User: The target is a Regulator of ribonuclease activity B domain-containing protein from Paracoccaceae: MFGLFKKKTRANKNDAVRKALAGYGDDGTRPRHVIHFAYAKKGGQDAAAAEEIIRRYLAPDVLEPAEVGDGIRFEQNREVASAEFDAMTDGLERDLAEIGWEYDGWECAVETGEEE

The starting nanobody, numbered sequentially along its chain, is: QVQLQESGGGLVQPGGSLRLSCAASGFTFSDYWMSWVRQAPGEGREWVSTINKDGSTTYYADSVKGRFTIARDNVKNTLYLLMDSLKSDDTAVYYCARSEGLGTSGRYWGQGTQVTVSS

Here is the predicted structure of the unmutated complex.
């Protein structure tokens, strides 16, 4: 059962959110608006360096300074329940950490397939 | 200017209870979803719970479901987290965050409030 001791990995954090979505009939496979955040730690490289890393993993619809703190808000439209999504967030977390930034994660609304 | 101030943390024994509060100002509180996230020593941020604008729908991570209750008071512009049956794994700094959905928001603006569960 060693897999349970890894609940705090990026993929496990993604699973926590996906399980909550599933409780409302959303299996995470429909495209939806996804909002990501990353923040500079003390001694981190500038926002231009972080932006370069972000653009290696996705083509954000929006990329702008975070409203609070020294960070970046970036957005895309996609599914959140896929190996590709987990690989992207793993890569973001790893590569941003190398330049002194923290990938804080993502959020989205529930998407059941009903028209908005 | 957006401000969020967490309070109510402390030292508690396993099985104990705490009520966290988050006072919000500088934005229209009732226009936003609100979340709690936490950070344990040596760990990244972990999503805990989210509540929609009017409080009619609440969401919880499996690790806290059944033990924690998120609530909001849109008259007082205050977010709450009622924590019951606390265990050592709940030890962390707790932050409130303005959010736009479920998940880990990166939008925590206060110092957080320390919760320590120890015998």
């Amino acid at each position: 059962m060693f897999g349970l001791f890894k609940k705090k990995t990026r993929a496990n954090k993604n699973d926590a959110v996906r399980k909550a979505l599933a409780g409302y009939g959303d299996d995470g496979t429909r495209p939806r608006h996804v909002i990501h955040f990353a923040y500079a730690k003390k001694g981190g490289q500038d926002a231009a360096a972080a932006e370069e890393i972000i653009r290696r993993y996705l083509a954000p619809d929006v990329l702008e300074p975070a409203e609070v703190g020294d960070g970046i808000r970036f957005e895309q439209n996609r599914e959140v329940a896929s190996a590709e999504f987990d690989a992207m967030t793993d890569g973001l977390e790893r590569d941003l950490a190398e330049i002194g930034w923290e990938y804080d994660g993502w959020e989205c609304a529930v998407e059941t397939g009903e028209e908005e | 200017q957006v401000q969020l101030q967490e309070s109510g943390g402390g030292l508690v024994q396993p099985g104990g209870s705490l009520r966290l509060s988050c006072a919000a100002s500088g934005f229209t509180f009732s226009d936003y979803w609100m979340s709690w996230v936490r950070q344990a020593p040596g760990e990244g941020r972990e999503w805990v719970s989210t509540i929609n604008k009017d409080g009619s729908t609440t969401y919880y991570a499996d690790s806290v479901k059944g033990r924690f209750t998120i609530a909001r008071d849109n008259v007082k512009n205050t977010l709450y987290l009622l924590m019951d049956s606390l265990k050592s794994d709940d030890t962390a700094v707790y932050y409130c965050a303005r959010s736009e959905g479920l998940g880990t928001s990166g939008r925590y603006w206060g110092q957080g409030t320390q919760v320590t569960v120890s015998s």

Reply: Every structure and binding effect discussed here is a computational prediction, not a measurement.

User: Does G101Y impair the nanobody's binding to the target?

Reply: No, it is predicted to improve binding. In CDR3, G101 offers only a backbone hydrogen bond to target E107. Tyrosine keeps that bond, adds one to target H33, and lies against H33, I35, E107, C108 and A109. The ring probably covers a surface that glycine leaves bare. This design becomes the incumbent, the best so far and the base for further substitutions.

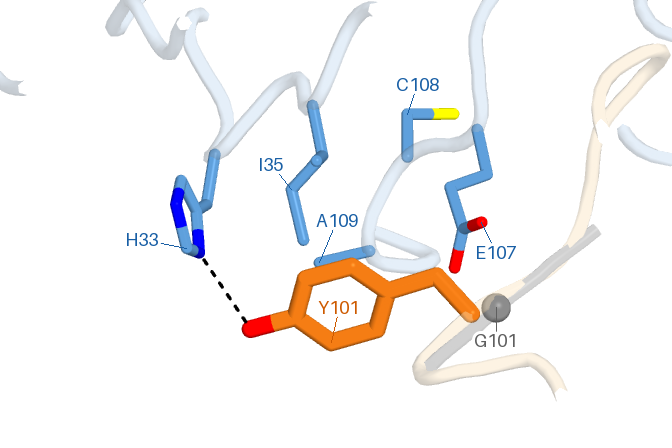
G101Y is shown with target H33, I35, E107, C108 and A109, with the old side chain gray, the new one orange and target residues blue. In every panel, a dashed line is a polar contact in that particular model; the discussion ignores those that don't recur across predictions.

User: Briefly, what is the binding consequence of T58R?

Reply: Essentially none is predicted. This CDR2 residue hydrogen bonds to target Y24 through the backbone both before and after, which may be why the side chain matters little. The incumbent stays.

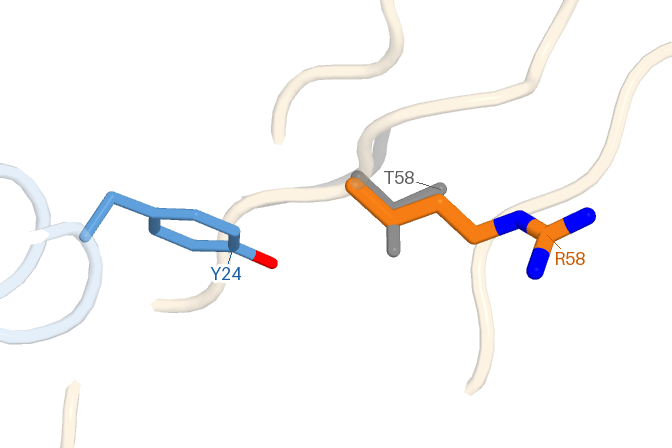
T58R is shown beside target Y24.

User: Is the design with T104V and S105R a worse binder than the incumbent?

Reply: Yes, it is predicted to bind worse. In CDR3, V104 still touches target K13 and V17 and pairs with the W106 backbone, but lacks threonine's additional hydrogen bond there. Binder R105 gains salt bridges to target D104 and E107 while losing serine's backbone pairing with W106. The lost bonds may outweigh the new charge pairs, though neither substitution can be blamed alone.

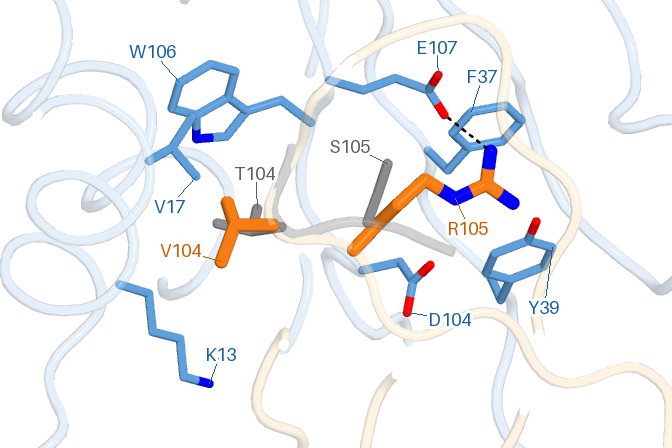
T104V and S105R are shown with target K13, V17, F37, D104, W106 and E107.

User: Does S105Q impair binding?

Reply: No, predicted binding is left intact. Serine's hydrogen bonds to target W106 and E107 go, but glutamine bonds to the backbone of target D104 and rests against D104 and G105. The trade appears roughly even, and the incumbent keeps serine.

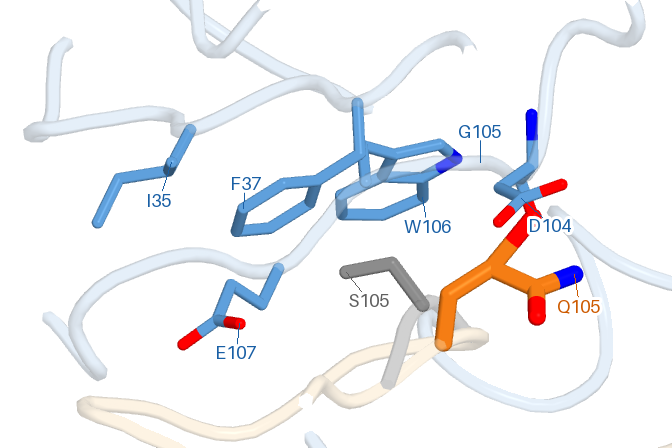
S105Q is shown with target D104, G105, W106 and E107.

User: How would you sum up the effect of L102R?

Reply: A large predicted decline. L102 in CDR3 sits against V17 and L21 on a target helix and pairs its backbone with target C108. With arginine, no reliable bound arrangement emerges, so new contacts cannot be described. A long, charged side chain probably suits this hydrophobic patch poorly.

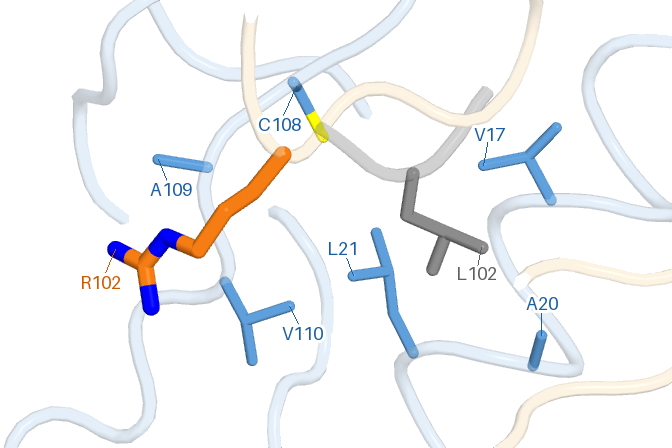
L102R is laid onto the earlier design's pose, near target V17, A20, L21 and C108.

User: Does Y101V make a worse binder than the incumbent?

Reply: Yes, a far worse one in the prediction. The nanobody can no longer be placed on the target with confidence. Valine lacks tyrosine's reach across target H33, I35 and A109, but so does the original glycine, so its branching next to the backbone may also disturb the loop.

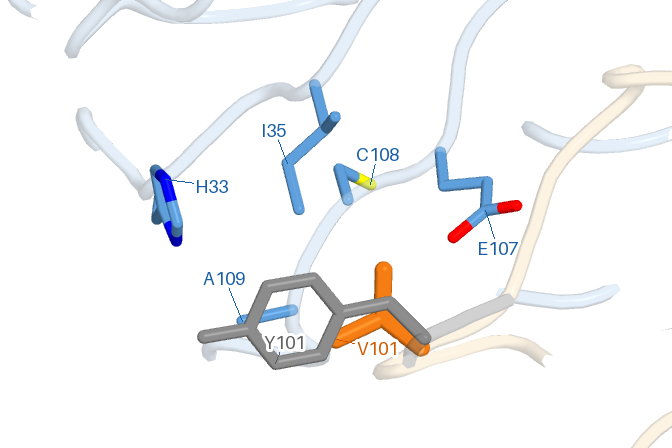
Y101V is shown with target H33, I35, E107, C108 and A109.

User: Is binding impaired by G103L?

Reply: Yes, modelled binding is impaired. G103 in CDR3 only grazes target V17, W106 and E107, and leucine adds no firm contact. Meanwhile binder L102 loses its backbone pairing with target C108, and binder S105 its bond to E107. A salt bridge appears between binder R107 and target E102, but the added bulk seems to unsettle the loop.

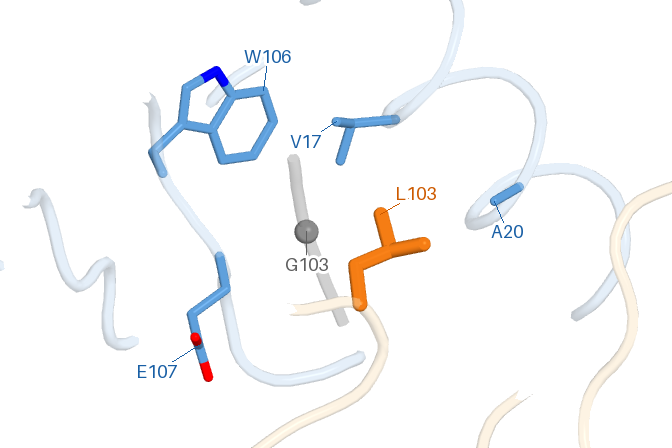
G103L is shown with target V17, A20, W106 and E107.

User: In short, what does R98A do to binding?

Reply: It brings a predicted decline. R98, at the base of CDR3, forms a salt bridge with target E67, whereas alanine makes no lasting contact. Other contacts shift too, including loss of the bond from binder T58 to target Y24. The charge pair likely helps anchor the nanobody.

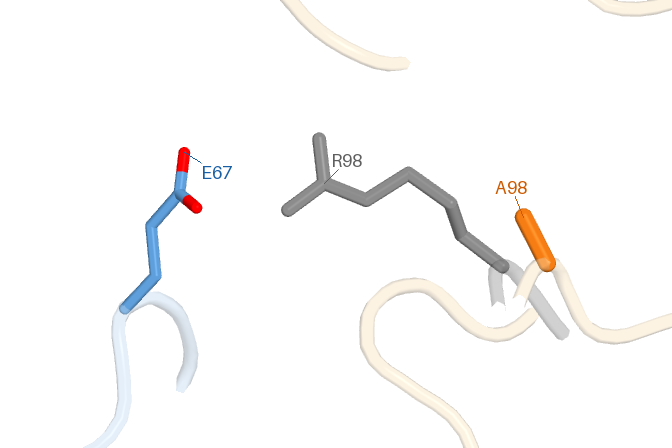
R98A is shown beside target E67.

User: Is the nanobody a worse binder after E100L?

Reply: Yes, it is expected to bind worse than the incumbent. Leucine preserves this CDR3 position's packing against target I35 and its backbone hydrogen bond to E107, but cannot replace the salt bridge to target R73. Binder S105 also loses its bond to E107. The negative charge appears to be what matters.

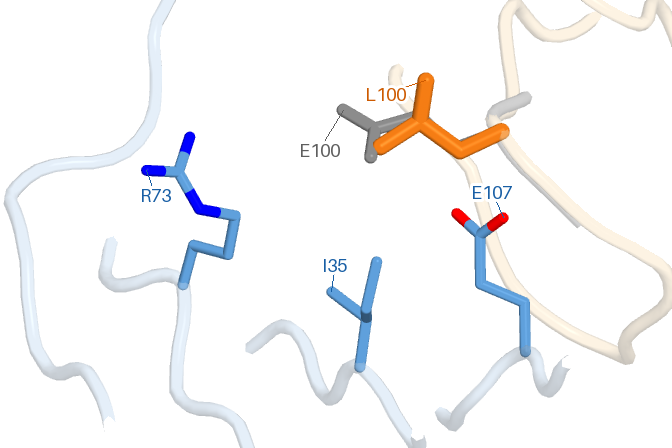
E100L is shown with target I35, R73 and E107.

User: Do T104A and S105P together impair binding?

Reply: No, they greatly improve predicted binding. The old threonine and serine both hydrogen bond to target W106. In this design binder A104 only brushes target E107, while P105 nestles against target F37, G105, W106 and E107. Further along CDR3, R107 gains salt bridges to target E102 and D104 and a backbone hydrogen bond to Y39. Proline may stiffen the loop in a favorable shape, but neither substitution is tested alone. Both join G101Y in the new incumbent.

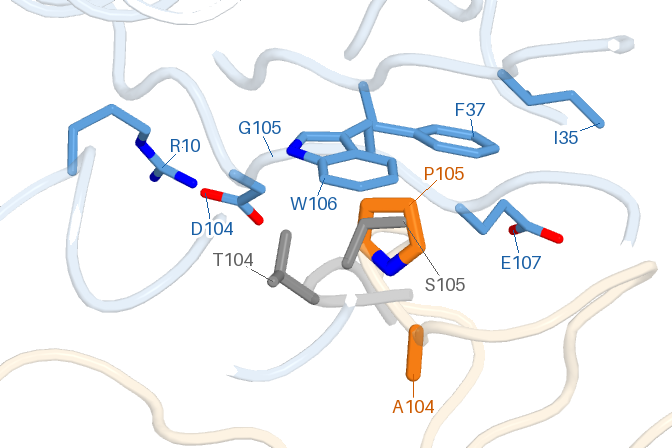
T104A and S105P are shown with target F37, D104, G105, W106 and E107.

User: Briefly, what follows from Y101K with L102R?

Reply: A steep predicted decline, with no dependable model of the complex. The pair removes the ring lying on target H33 and I35 and the leucine touching V17 and L21, putting positive charges at both sites. L102R is already very damaging alone in an earlier design, so lysine's share is unclear.

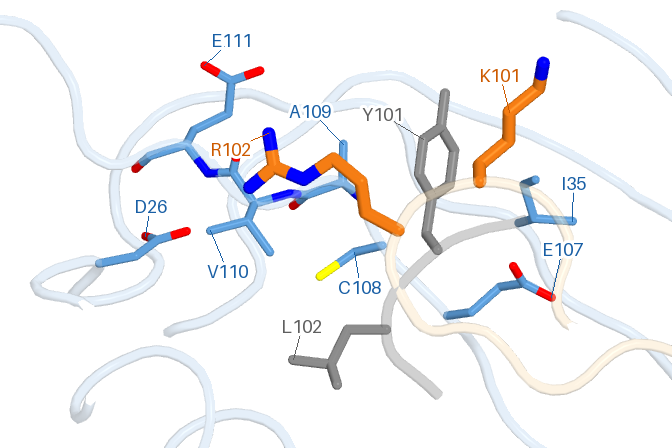
Y101K and L102R are laid onto the earlier design's pose, near target I35, E107, C108, A109 and V110.

User: Is the Y101R design a worse binder than the incumbent?

Reply: Yes, its computed binding is worse. Arginine keeps the backbone hydrogen bond to target E107 and still lies along E107, C108 and A109. It loses tyrosine's hydrogen bond to target H33 and the packing against H33 and I35, suggesting that those contacts account for part of the ring's value.

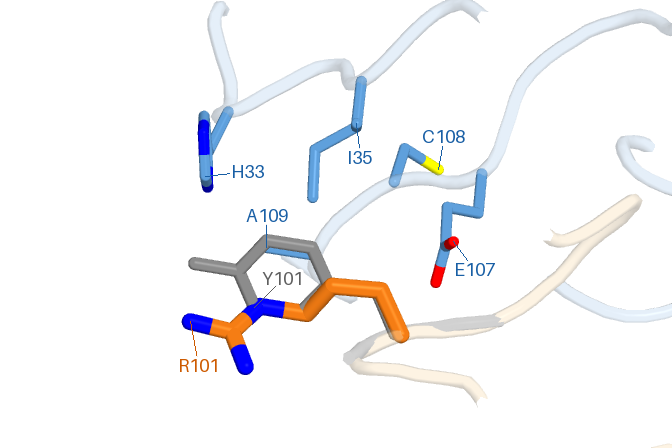
Y101R is shown with target H33, I35, E107, C108 and A109.

User: Does R107G impair binding?

Reply: Yes, binding is predicted to suffer. Glycine retains the backbone hydrogen bond to target Y39 but gives up arginine's packing on that ring and its salt bridges to target E102 and D104. Neighbors find new contacts, such as binder W109 against target D104, yet these apparently cannot replace a positive charge facing the acidic patch.

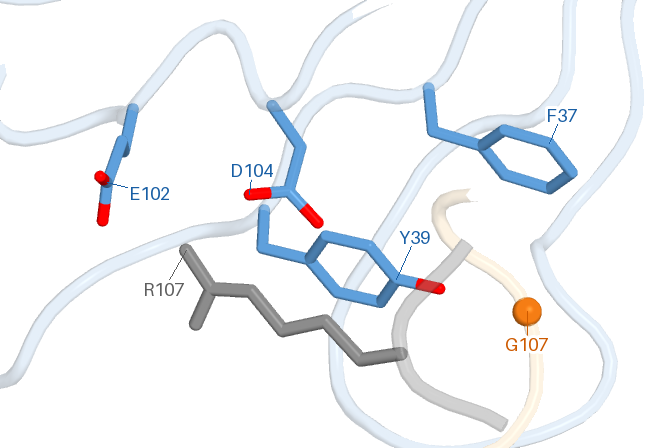
R107G is shown with target F37, Y39, E102 and D104.

User: How would you sum up Y59R combined with S99D?

Reply: A large predicted decline. Y59 in CDR2 rests on target A20, Y24 and V110, while S99 in CDR3 hardly reaches target E107. The variant has no trustworthy placement on the target. Losing the aromatic packing is a plausible cause, as is bringing aspartate near the acidic E107, and the two cannot be separated.

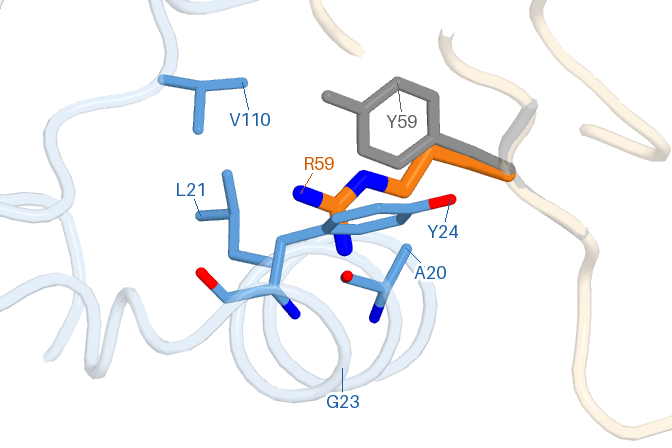
Y59R is laid onto the earlier design's pose, near target A20, L21, Y24 and V110.

User: Do S99R and P105V make a worse binder than the incumbent?

Reply: Yes, the design is predicted to bind far worse. Its bound position is too uncertain to read contacts from. Valine removes the proline ring that sits against target F37 and G105 to E107, and arginine adds bulk where binder S99 scarcely meets the target. Either could distort CDR3.

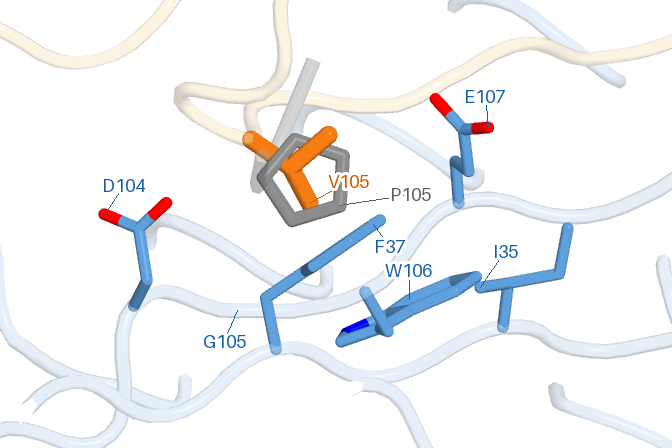
P105V is shown with target F37, G105, W106 and E107.

User: Does G103T impair binding?

Reply: Yes, predicted binding is severely impaired. Where glycine only skims target W106 and E107, threonine packs against target V17 and hydrogen bonds to the W106 backbone. These added contacts do not explain the result. The loop may need a backbone shape that glycine adopts more easily.

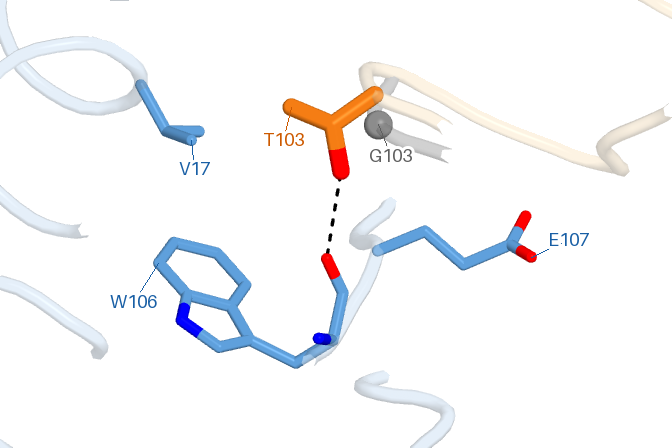
G103T is shown with target V17, W106 and E107.

User: In short, what is the consequence of G103P?

Reply: A sharp predicted decline. Proline makes closer contact than glycine with target V17 and E107, but binder Y59 loses target A20, and binder Y108 loses target F37 and E67. With leucine, threonine and proline all unfavorable, this position probably depends on glycine's small size or backbone freedom.

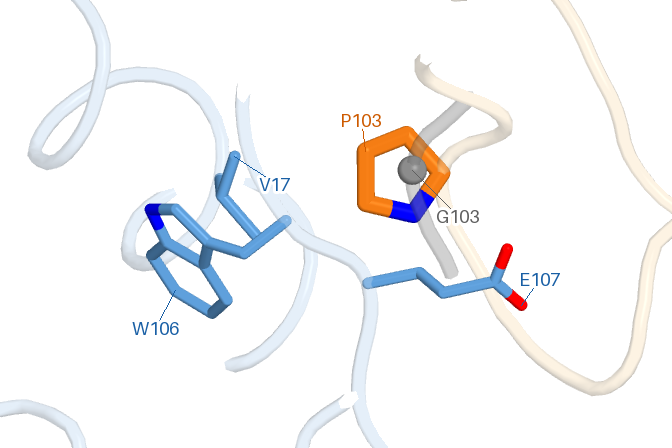
G103P is shown with target V17, W106 and E107.

User: Is the nanobody a worse binder after L102V than the incumbent is?

Reply: No, it is predicted to bind better, and it becomes the incumbent. Valine keeps the packing against target L21 and the backbone pairing with C108, though it no longer reaches V17, and binder Y108 loses its contacts with target F37 and E67. The contacts do not account for the gain. A smaller hydrophobic side chain may simply fit with less strain.

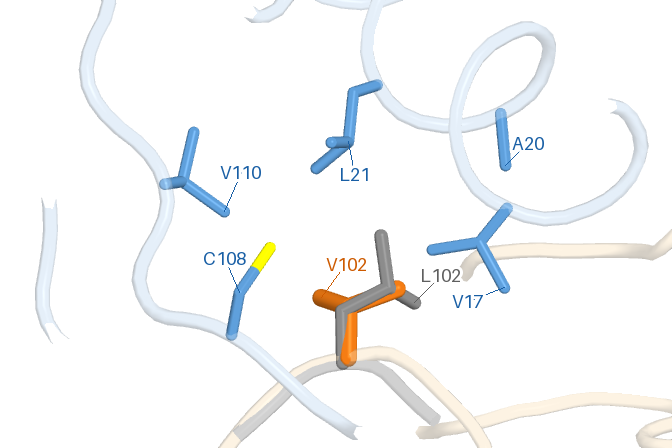
L102V is shown with target V17, A20, L21, C108 and V110.

User: Which design is best overall?

Reply: The one carrying G101Y, L102V, T104A and S105P. It is predicted to bind far better than the starting nanobody, and its interface is modelled with confidence.

Its sequence is: QVQLQESGGGLVQPGGSLRLSCAASGFTFSDYWMSWVRQAPGEGREWVSTINKDGSTTYYADSVKGRFTIARDNVKNTLYLLMDSLKSDDTAVYYCARSEYVGAPGRYWGQGTQVTVSS

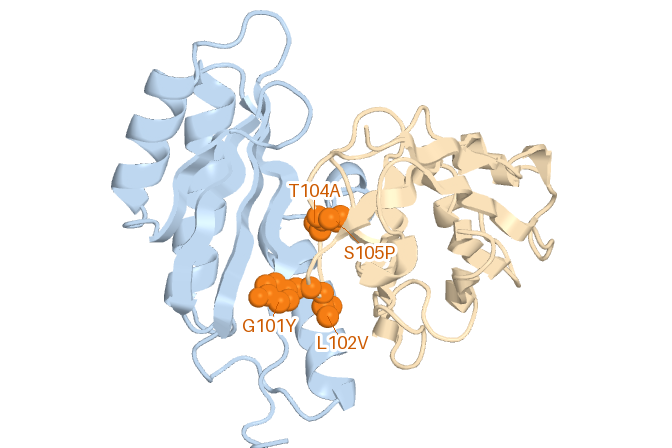
The whole final complex is shown with the target pale blue, the binder pale orange and the side chains that differ from the start as orange spheres.

User: What does this target want from a binder?

Reply: The predictions favor a CDR3 that pairs its backbone with the target strand at W106 and C108. Along that binder loop, they favor tyrosine at 101 to cover target H33 and I35, a compact hydrophobic residue at 102 against target L21, glycine at 103, and alanine and proline together at 104 and 105.

They also favor matched charges around this core: binder R98 with target E67, binder E100 with target R73, and binder R107 with target E102 and D104. Binder W47 and Y59 supply aromatic packing on the target helix around A20, although neither is tested alone, and binder position 58 tolerates arginine.

The predictions argue against removing those salt bridges, replacing the binder's Y101 with valine or a basic residue, putting arginine at 102, or giving up glycine at 103, even for a side chain that adds contacts.